The starting design was a 69-residue minibinder set against an ADF-H domain-containing protein from Methylobacterium.

Target sequence: MIEPNQTAHIVKVSWCDEGMPNGRLTMFYAALTGSPEEAVELVRQAVKADAEVELTEARLSQDTAQAIDLLPGFARAL

Starting design: SLREELRRIVREMRRAVERIRRQGRPEARELAEMVESYEEAANGSPGDVRDALRRARKLLEALRREAAQ

In silico complex, binder last:
């Protein structure tokens, strides 16, 4: 039940982790939404409030989103 | 070992991203950055390796599907 305007936006998340040599930890999320603004908001809700959230230019197709069990309106850590 | 398996999957993901790059798709650079984050996880704690491995198996399938288009 994926709408034609929905695509899997790849969103980069980074935050400080005192246990890491450079103090930064990076993780990527995929968010299946109809707009890049919605994708960023979904990911912000899924991560720590102090995390930096940055939309990337990368996208995954709807078929690929299904293969990784990503549902419309949801974000998933990659 | 789980660490060895994760590193093997990272190599496979690199190959899939290279195929995407050869298709001229602009997203390949950021996909490569994403794949490299798994190499960092492969050097982490056993728990980090286990978590990353679960995600990497699904991601490899996703990248192979993208590369086959």
């Amino acid at each position: 039940m994926i709408e034609p305007n929905q695509t899997a936006h790849i969103v980069k998340v980074s935050w400080c982790d005192e246990g890491m040599p450079n103090g930064r930890l990076t993780m990527f999320y995929a968010a299946l939404t109809g707009s890049p603004e919605e994708a960023v908001e979904l990911v912000r809700q899924a991560v720590k409030a102090d995390a930096e959230v940055e939309l990337t230019e990368a996208r995954l197709s709807q078929d690929t989103a299904q293969a990784i069990d990503l549902l419309p309106g949801f974000a998933r850590a990659l | 070992s789980l660490r060895e398996e994760l590193r093997r999957i990272v190599r496979e993901m690199r190959r899939a991203v290279e195929r995407i790059r050869r298709q001229g798709r602009p997203e390949a650079r950021e996909l490569a950055e994403m794949v490299e984050s798994y190499e960092e996880a492969a050097n982490g704690s056993p728990g980090d390796v286990r978590d990353a491995l679960r995600r990497a198996r699904k991601l490899l399938e996703a990248l192979r599907r993208e590369a086959a288009q």

All structures were predicted, and the binding outcomes were computed from them rather than measured.

The binder sat on the target through its second and third helices. On helix 2, E27, E30 and L31 covered the target's T56–A58 loop, E33 formed a salt bridge with target K12, and M34 lay against target F28 and L78. Binder Y38 and R55 hydrogen-bonded to the backbone of L78, the target's last residue. Along helix 3, K58 paired with target D69, R65 rested on target A67, and E66 hydrogen-bonded to target S61 and T64. Each variant was compared with the working design, the best at that point.

## Variant 1: Q69H

Q69H was best regarded as neutral for predicted binding. The binder's terminal glutamine had hydrogen-bonded to target S61, which histidine only grazed. A new salt bridge between binder R65 and target D63 may have compensated. Q69 stayed.

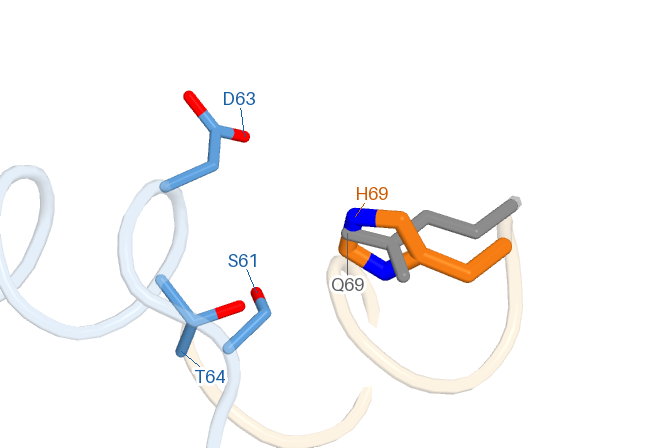
Q69H near target S61, D63 and T64, with the old side chain gray, the new one orange and target residues blue. The close-ups each come from a single predicted structure, whose polar contacts are dashed; the discussion ignores those that don't recur across predictions.

## Variant 2: R65K

R65K on the binder left predicted binding flat. Lysine kept the positive charge on helix 3 but shifted contact along the target helix, from A67 to D63 and T64, apparently an even trade. R65 was retained.

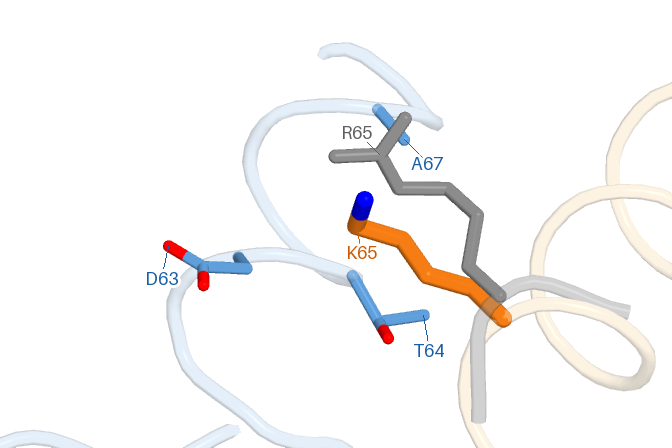
R65K beside target D63, T64 and A67.

## Variant 3: Q69Y

For the Q69Y variant, binding was expected to persist unchanged. Tyrosine gave up the hydrogen bond to target S61 and found no lasting partner, suggesting that this bond at the binder's tip mattered little. The swap was dropped.

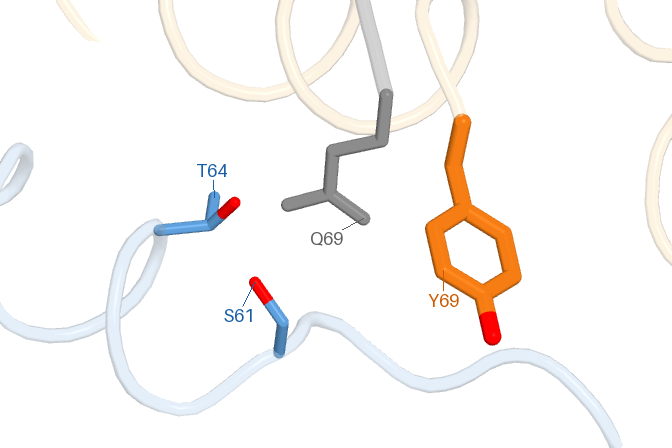
Q69Y near target S61 and T64.

## Variant 4: A62V

Swapped into the working design, A62V did not appreciably alter modelled binding. On helix 3, alanine had skimmed target T64 and I68, whereas the larger valine pressed against target L60 and T64. Loss of the salt bridge between binder K58 and target D69 may have offset this packing. A62 remained.

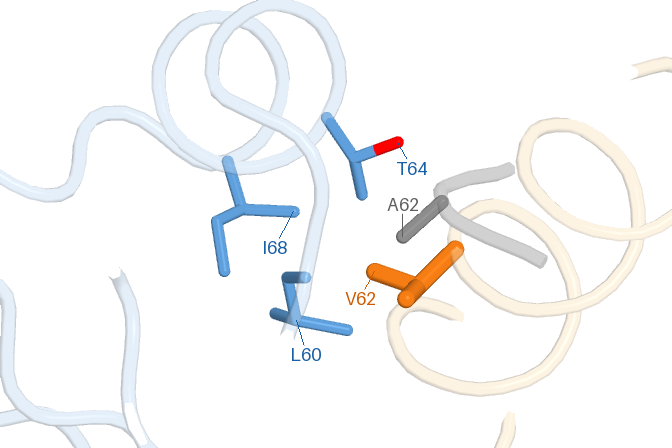
A62V with target L60, T64 and I68.

## Variant 5: L59F

L59F amounted to an upgrade in predicted binding. Leucine on helix 3 had made no stable contact with the target, but phenylalanine reached target L78. Binder M34, S37 and R55 also gained contacts with target I10, F28 and M27, respectively. The larger hydrophobic ring probably filled a gap and settled the binder against the target's strands. F59 was carried forward.

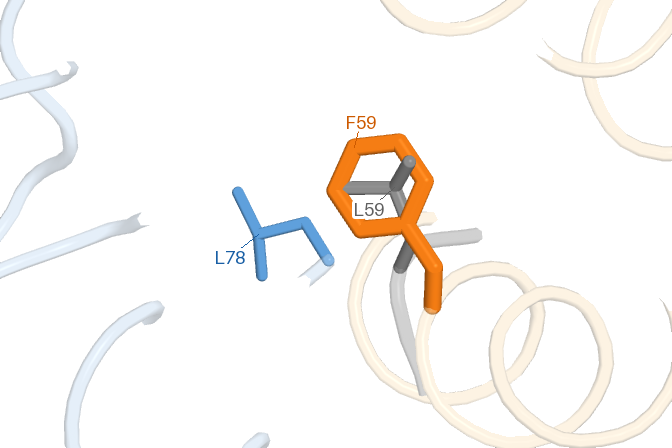
L59F beside target L78.

## Variant 6: R65F

With R65F on the binder, computed binding stayed level. The ring kept contact with target A67 and added target T64, but binder S37 and R55 disengaged from target F28 and M27, possibly cancelling any benefit. The swap was not kept.

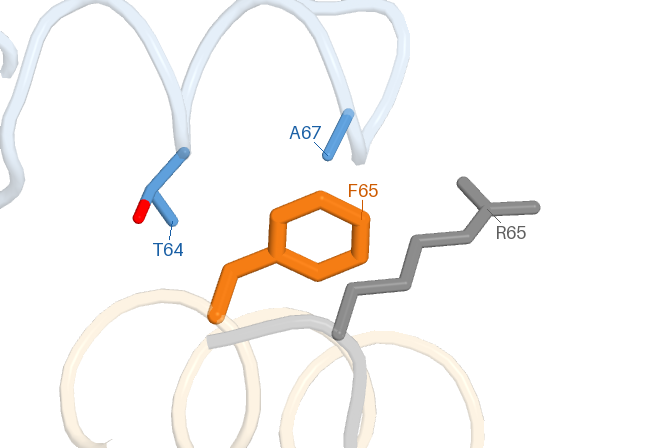
R65F beside target T64 and A67.

## Variant 7: N43R

For the N43R variant, binding was predicted to improve. Both asparagine and arginine, at the end of helix 2, only brushed target P21, so the contacts did not explain the gain. R43 joined the working design.

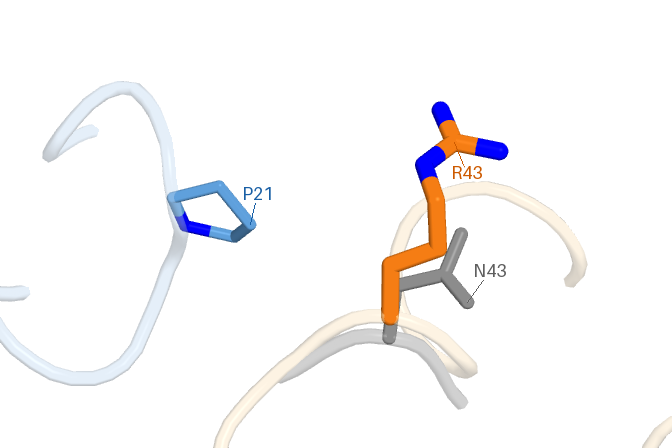
N43R near target P21.

## Variant 8: M34F

Introduced into the working design, M34F severely impaired predicted binding. Methionine on helix 2 had nestled against target I10 and F28; with phenylalanine, the binder could not be placed reliably. A rigid ring may not have fitted where the flexible chain did. M34 stayed.

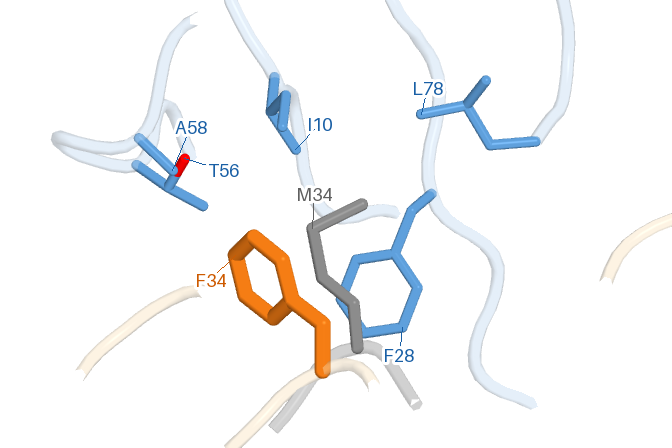
M34F among target I10, F28, T56, A58 and L78.

## Variant 9: R43V

R43V counted as a downgrade to modelled binding. The faint contact with target P21 disappeared, binder S45 lost its packing and backbone hydrogen bond with target G19, and binder S37 left target F28. Beta-branched valine may have distorted the end of helix 2 and the following loop. R43 was retained.

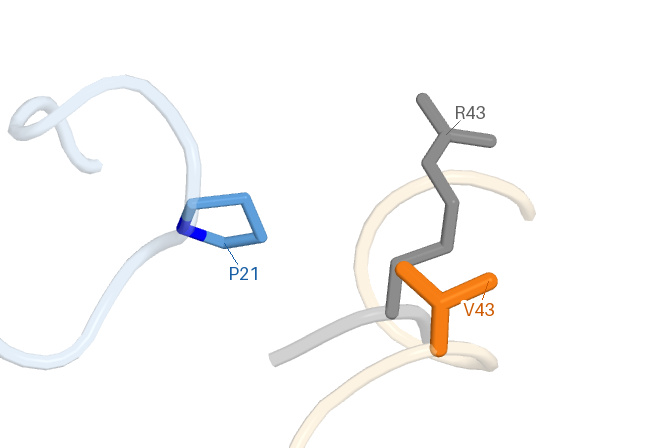
R43V near target P21.

## Variant 10: M34Y

M34Y on the binder sent predicted binding sharply down. Methionine's fit against target I10 and F28 gave way to a complex with no dependable arrangement. As with phenylalanine, aromatic bulk seemed poorly suited to this site, and the swap was discarded.

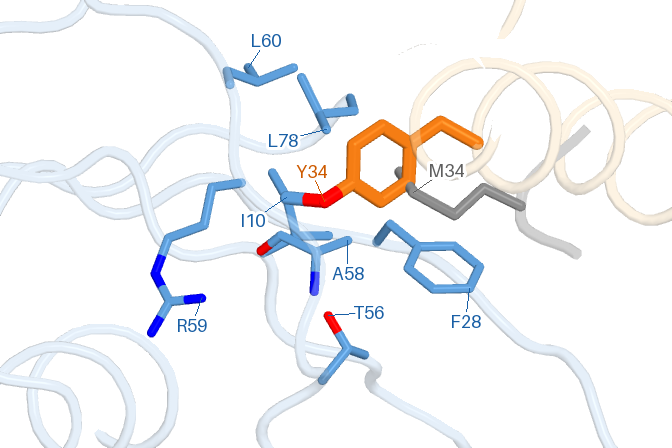
M34Y with surrounding target residues, including I10, F28 and L78.

## Variant 11: K58V

For the K58V variant, binding was expected to improve. Lysine on helix 3 had touched target I68 while holding its charge near the similarly positive target R76. Valine lay against both, probably relieving repulsion while supplying a nonpolar surface. It was carried forward, although binder E30 and S37 lost packing with target A58 and F28, and binder S45 lost its hydrogen bond to target G19.

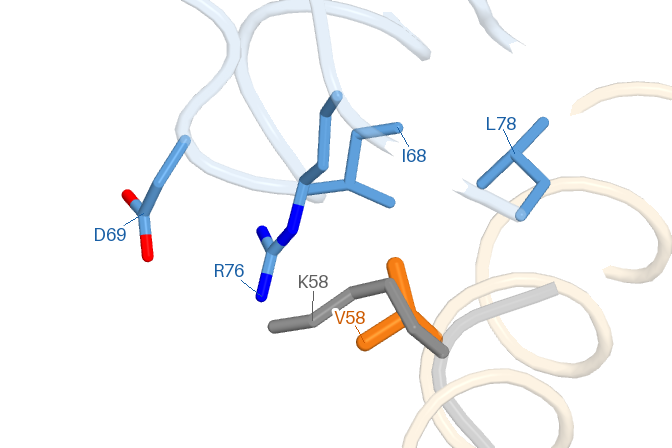
K58V among target I68, D69, R76 and L78.

## Variant 12: E66L

Swapped into the working design, E66L greatly weakened computed binding. Glutamate, late in helix 3, had rested on target L60 and T64 and hydrogen-bonded to target T64 and to both the backbone and side chain of target S61. Leucine's side chain cannot form such bonds, which probably explained why no trustworthy placement emerged. E66 remained.

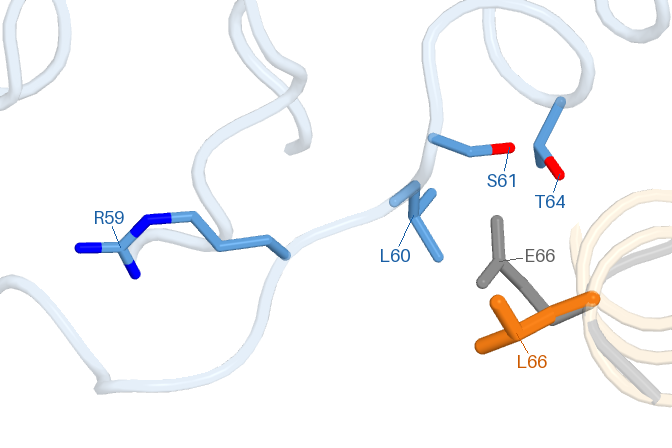
E66L laid onto the earlier design's pose, near target R59, L60, S61 and T64.

## Variant 13: F59N

F59N represented a large downgrade to predicted binding. Asparagine still met target L78, but binder M34, Y38 and V58 lost packing with target I10, L78 and R76, respectively, while binder E33 gained packing with target K12. A small polar side chain apparently could not support this hydrophobic cluster. F59 stayed.

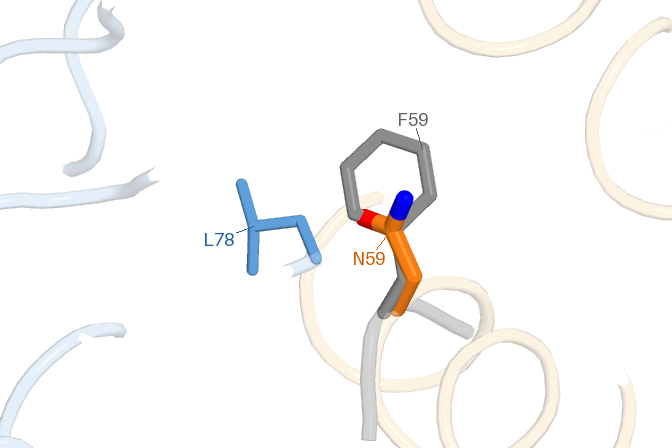
F59N beside target L78.

## Variant 14: D48I

D48I on the binder moved predicted binding up. Aspartate, early in helix 3, had lacked a consistent partner, whereas isoleucine lay against target G19 and M20, a loop surface that plausibly preferred a nonpolar neighbour. The binder E30, S37 and S45 contacts lost with K58V returned, although binder M34 and E61 drew away from target L78 and I68. I48 was carried forward.

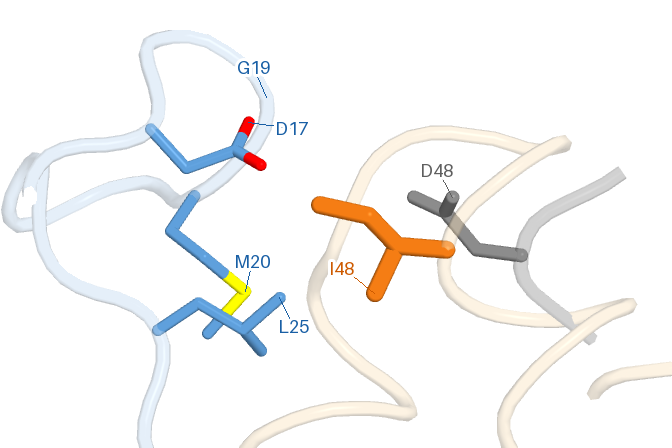
D48I near target D17, G19, M20 and L25.

## Variant 15: G44L

For the G44L variant, binding was predicted to deteriorate. Glycine, in the loop between helices 2 and 3, had lightly touched target G19, M20 and P21. Leucine engaged target M20, and binder E61 regained target I68, but binder S45 lost its packing and hydrogen bond with target G19, and binder S37 left target F28. The turn may have needed glycine's backbone freedom. G44 was retained.

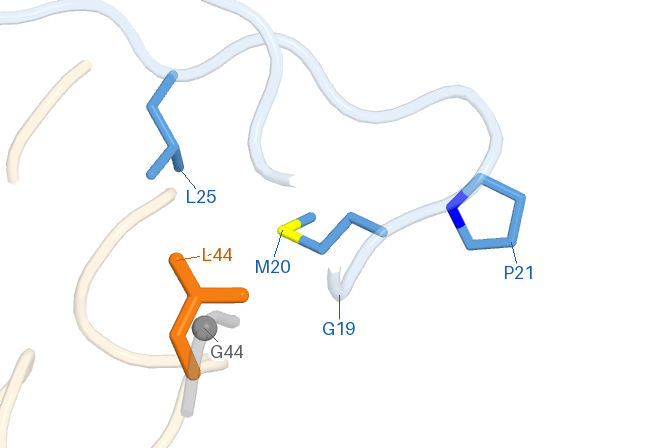
G44L near target G19, M20, P21 and L25.

## Variant 16: R65K

Placed in the updated working design, R65K again made little difference to modelled binding. Lysine kept arginine's contacts with target T64 and A67 and added target D63, while binder E61 regained target I68. These additions seemed to contribute little, and R65 stayed.

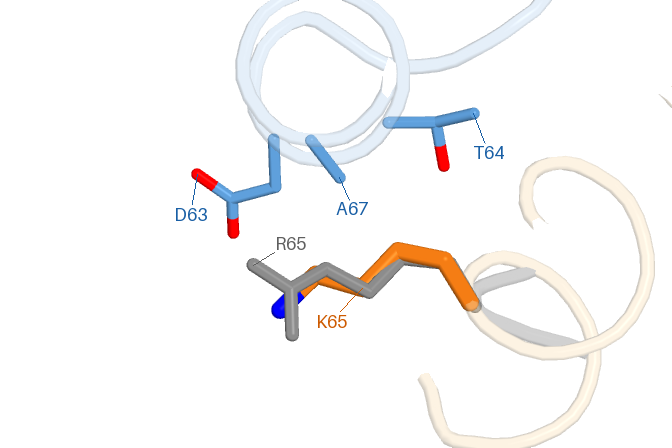
R65K with target D63, T64 and A67.

## Variant 17: R65P

R65P stood as a major downgrade to predicted binding. Contact with target T64 and A67 vanished, and neighbouring binder E66 lost its packing on target L60 and its hydrogen bond to the target S61 backbone. Binder E27 also left target A58, although binder M34 and F59 gained target L78 and L60. Since lysine and phenylalanine were tolerated here, proline probably acted by disrupting helix 3. It was not kept.

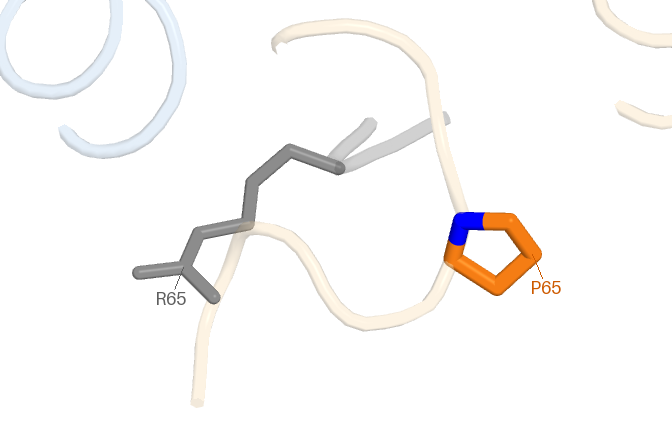
R65P, with the old binder laid onto the new pose.

## The final design and the target's preferences

The best design overall carried N43R+D48I+K58V+L59F. Its predicted binding was far better than that of the start, and its interface was modelled with confidence.

Final design: SLREELRRIVREMRRAVERIRRQGRPEARELAEMVESYEEAARGSPGIVRDALRRARVFLEALRREAAQ

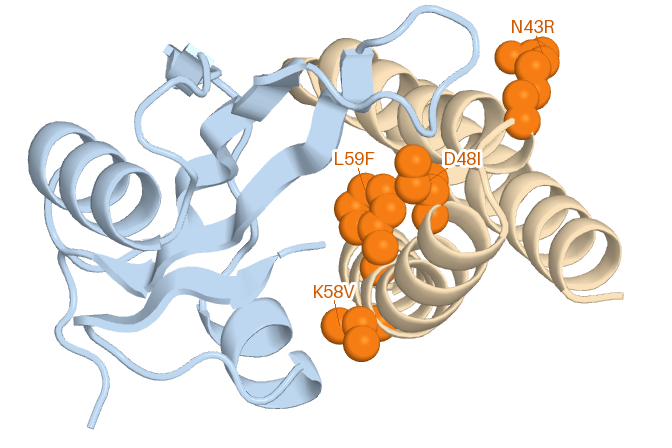
The final complex, with the target pale blue, the binder pale orange and side chains that differ from the start as orange spheres.

The predictions favored a hydrophobic centre over target I10, F28 and L78, with flexible methionine at binder position 34 and phenylalanine at 59, flanked by binder Y38 and R55 bonding to the target's terminal backbone. They also favored valine at binder position 58 beside target I68 and R76, isoleucine at 48 against target G19 and M20, and glutamate at 66 to hydrogen-bond with target S61 and T64. Around the binder's turn, R43 and G44 were preferred, perhaps for local backbone shape, while binder positions 62, 65 and 69 tolerated some change without benefit.

The binder features predicted to be worth avoiding were aromatic rings at 34, a small polar residue at 59, loss of hydrogen bonding at 66, valine at 43, leucine at 44 and proline at 65.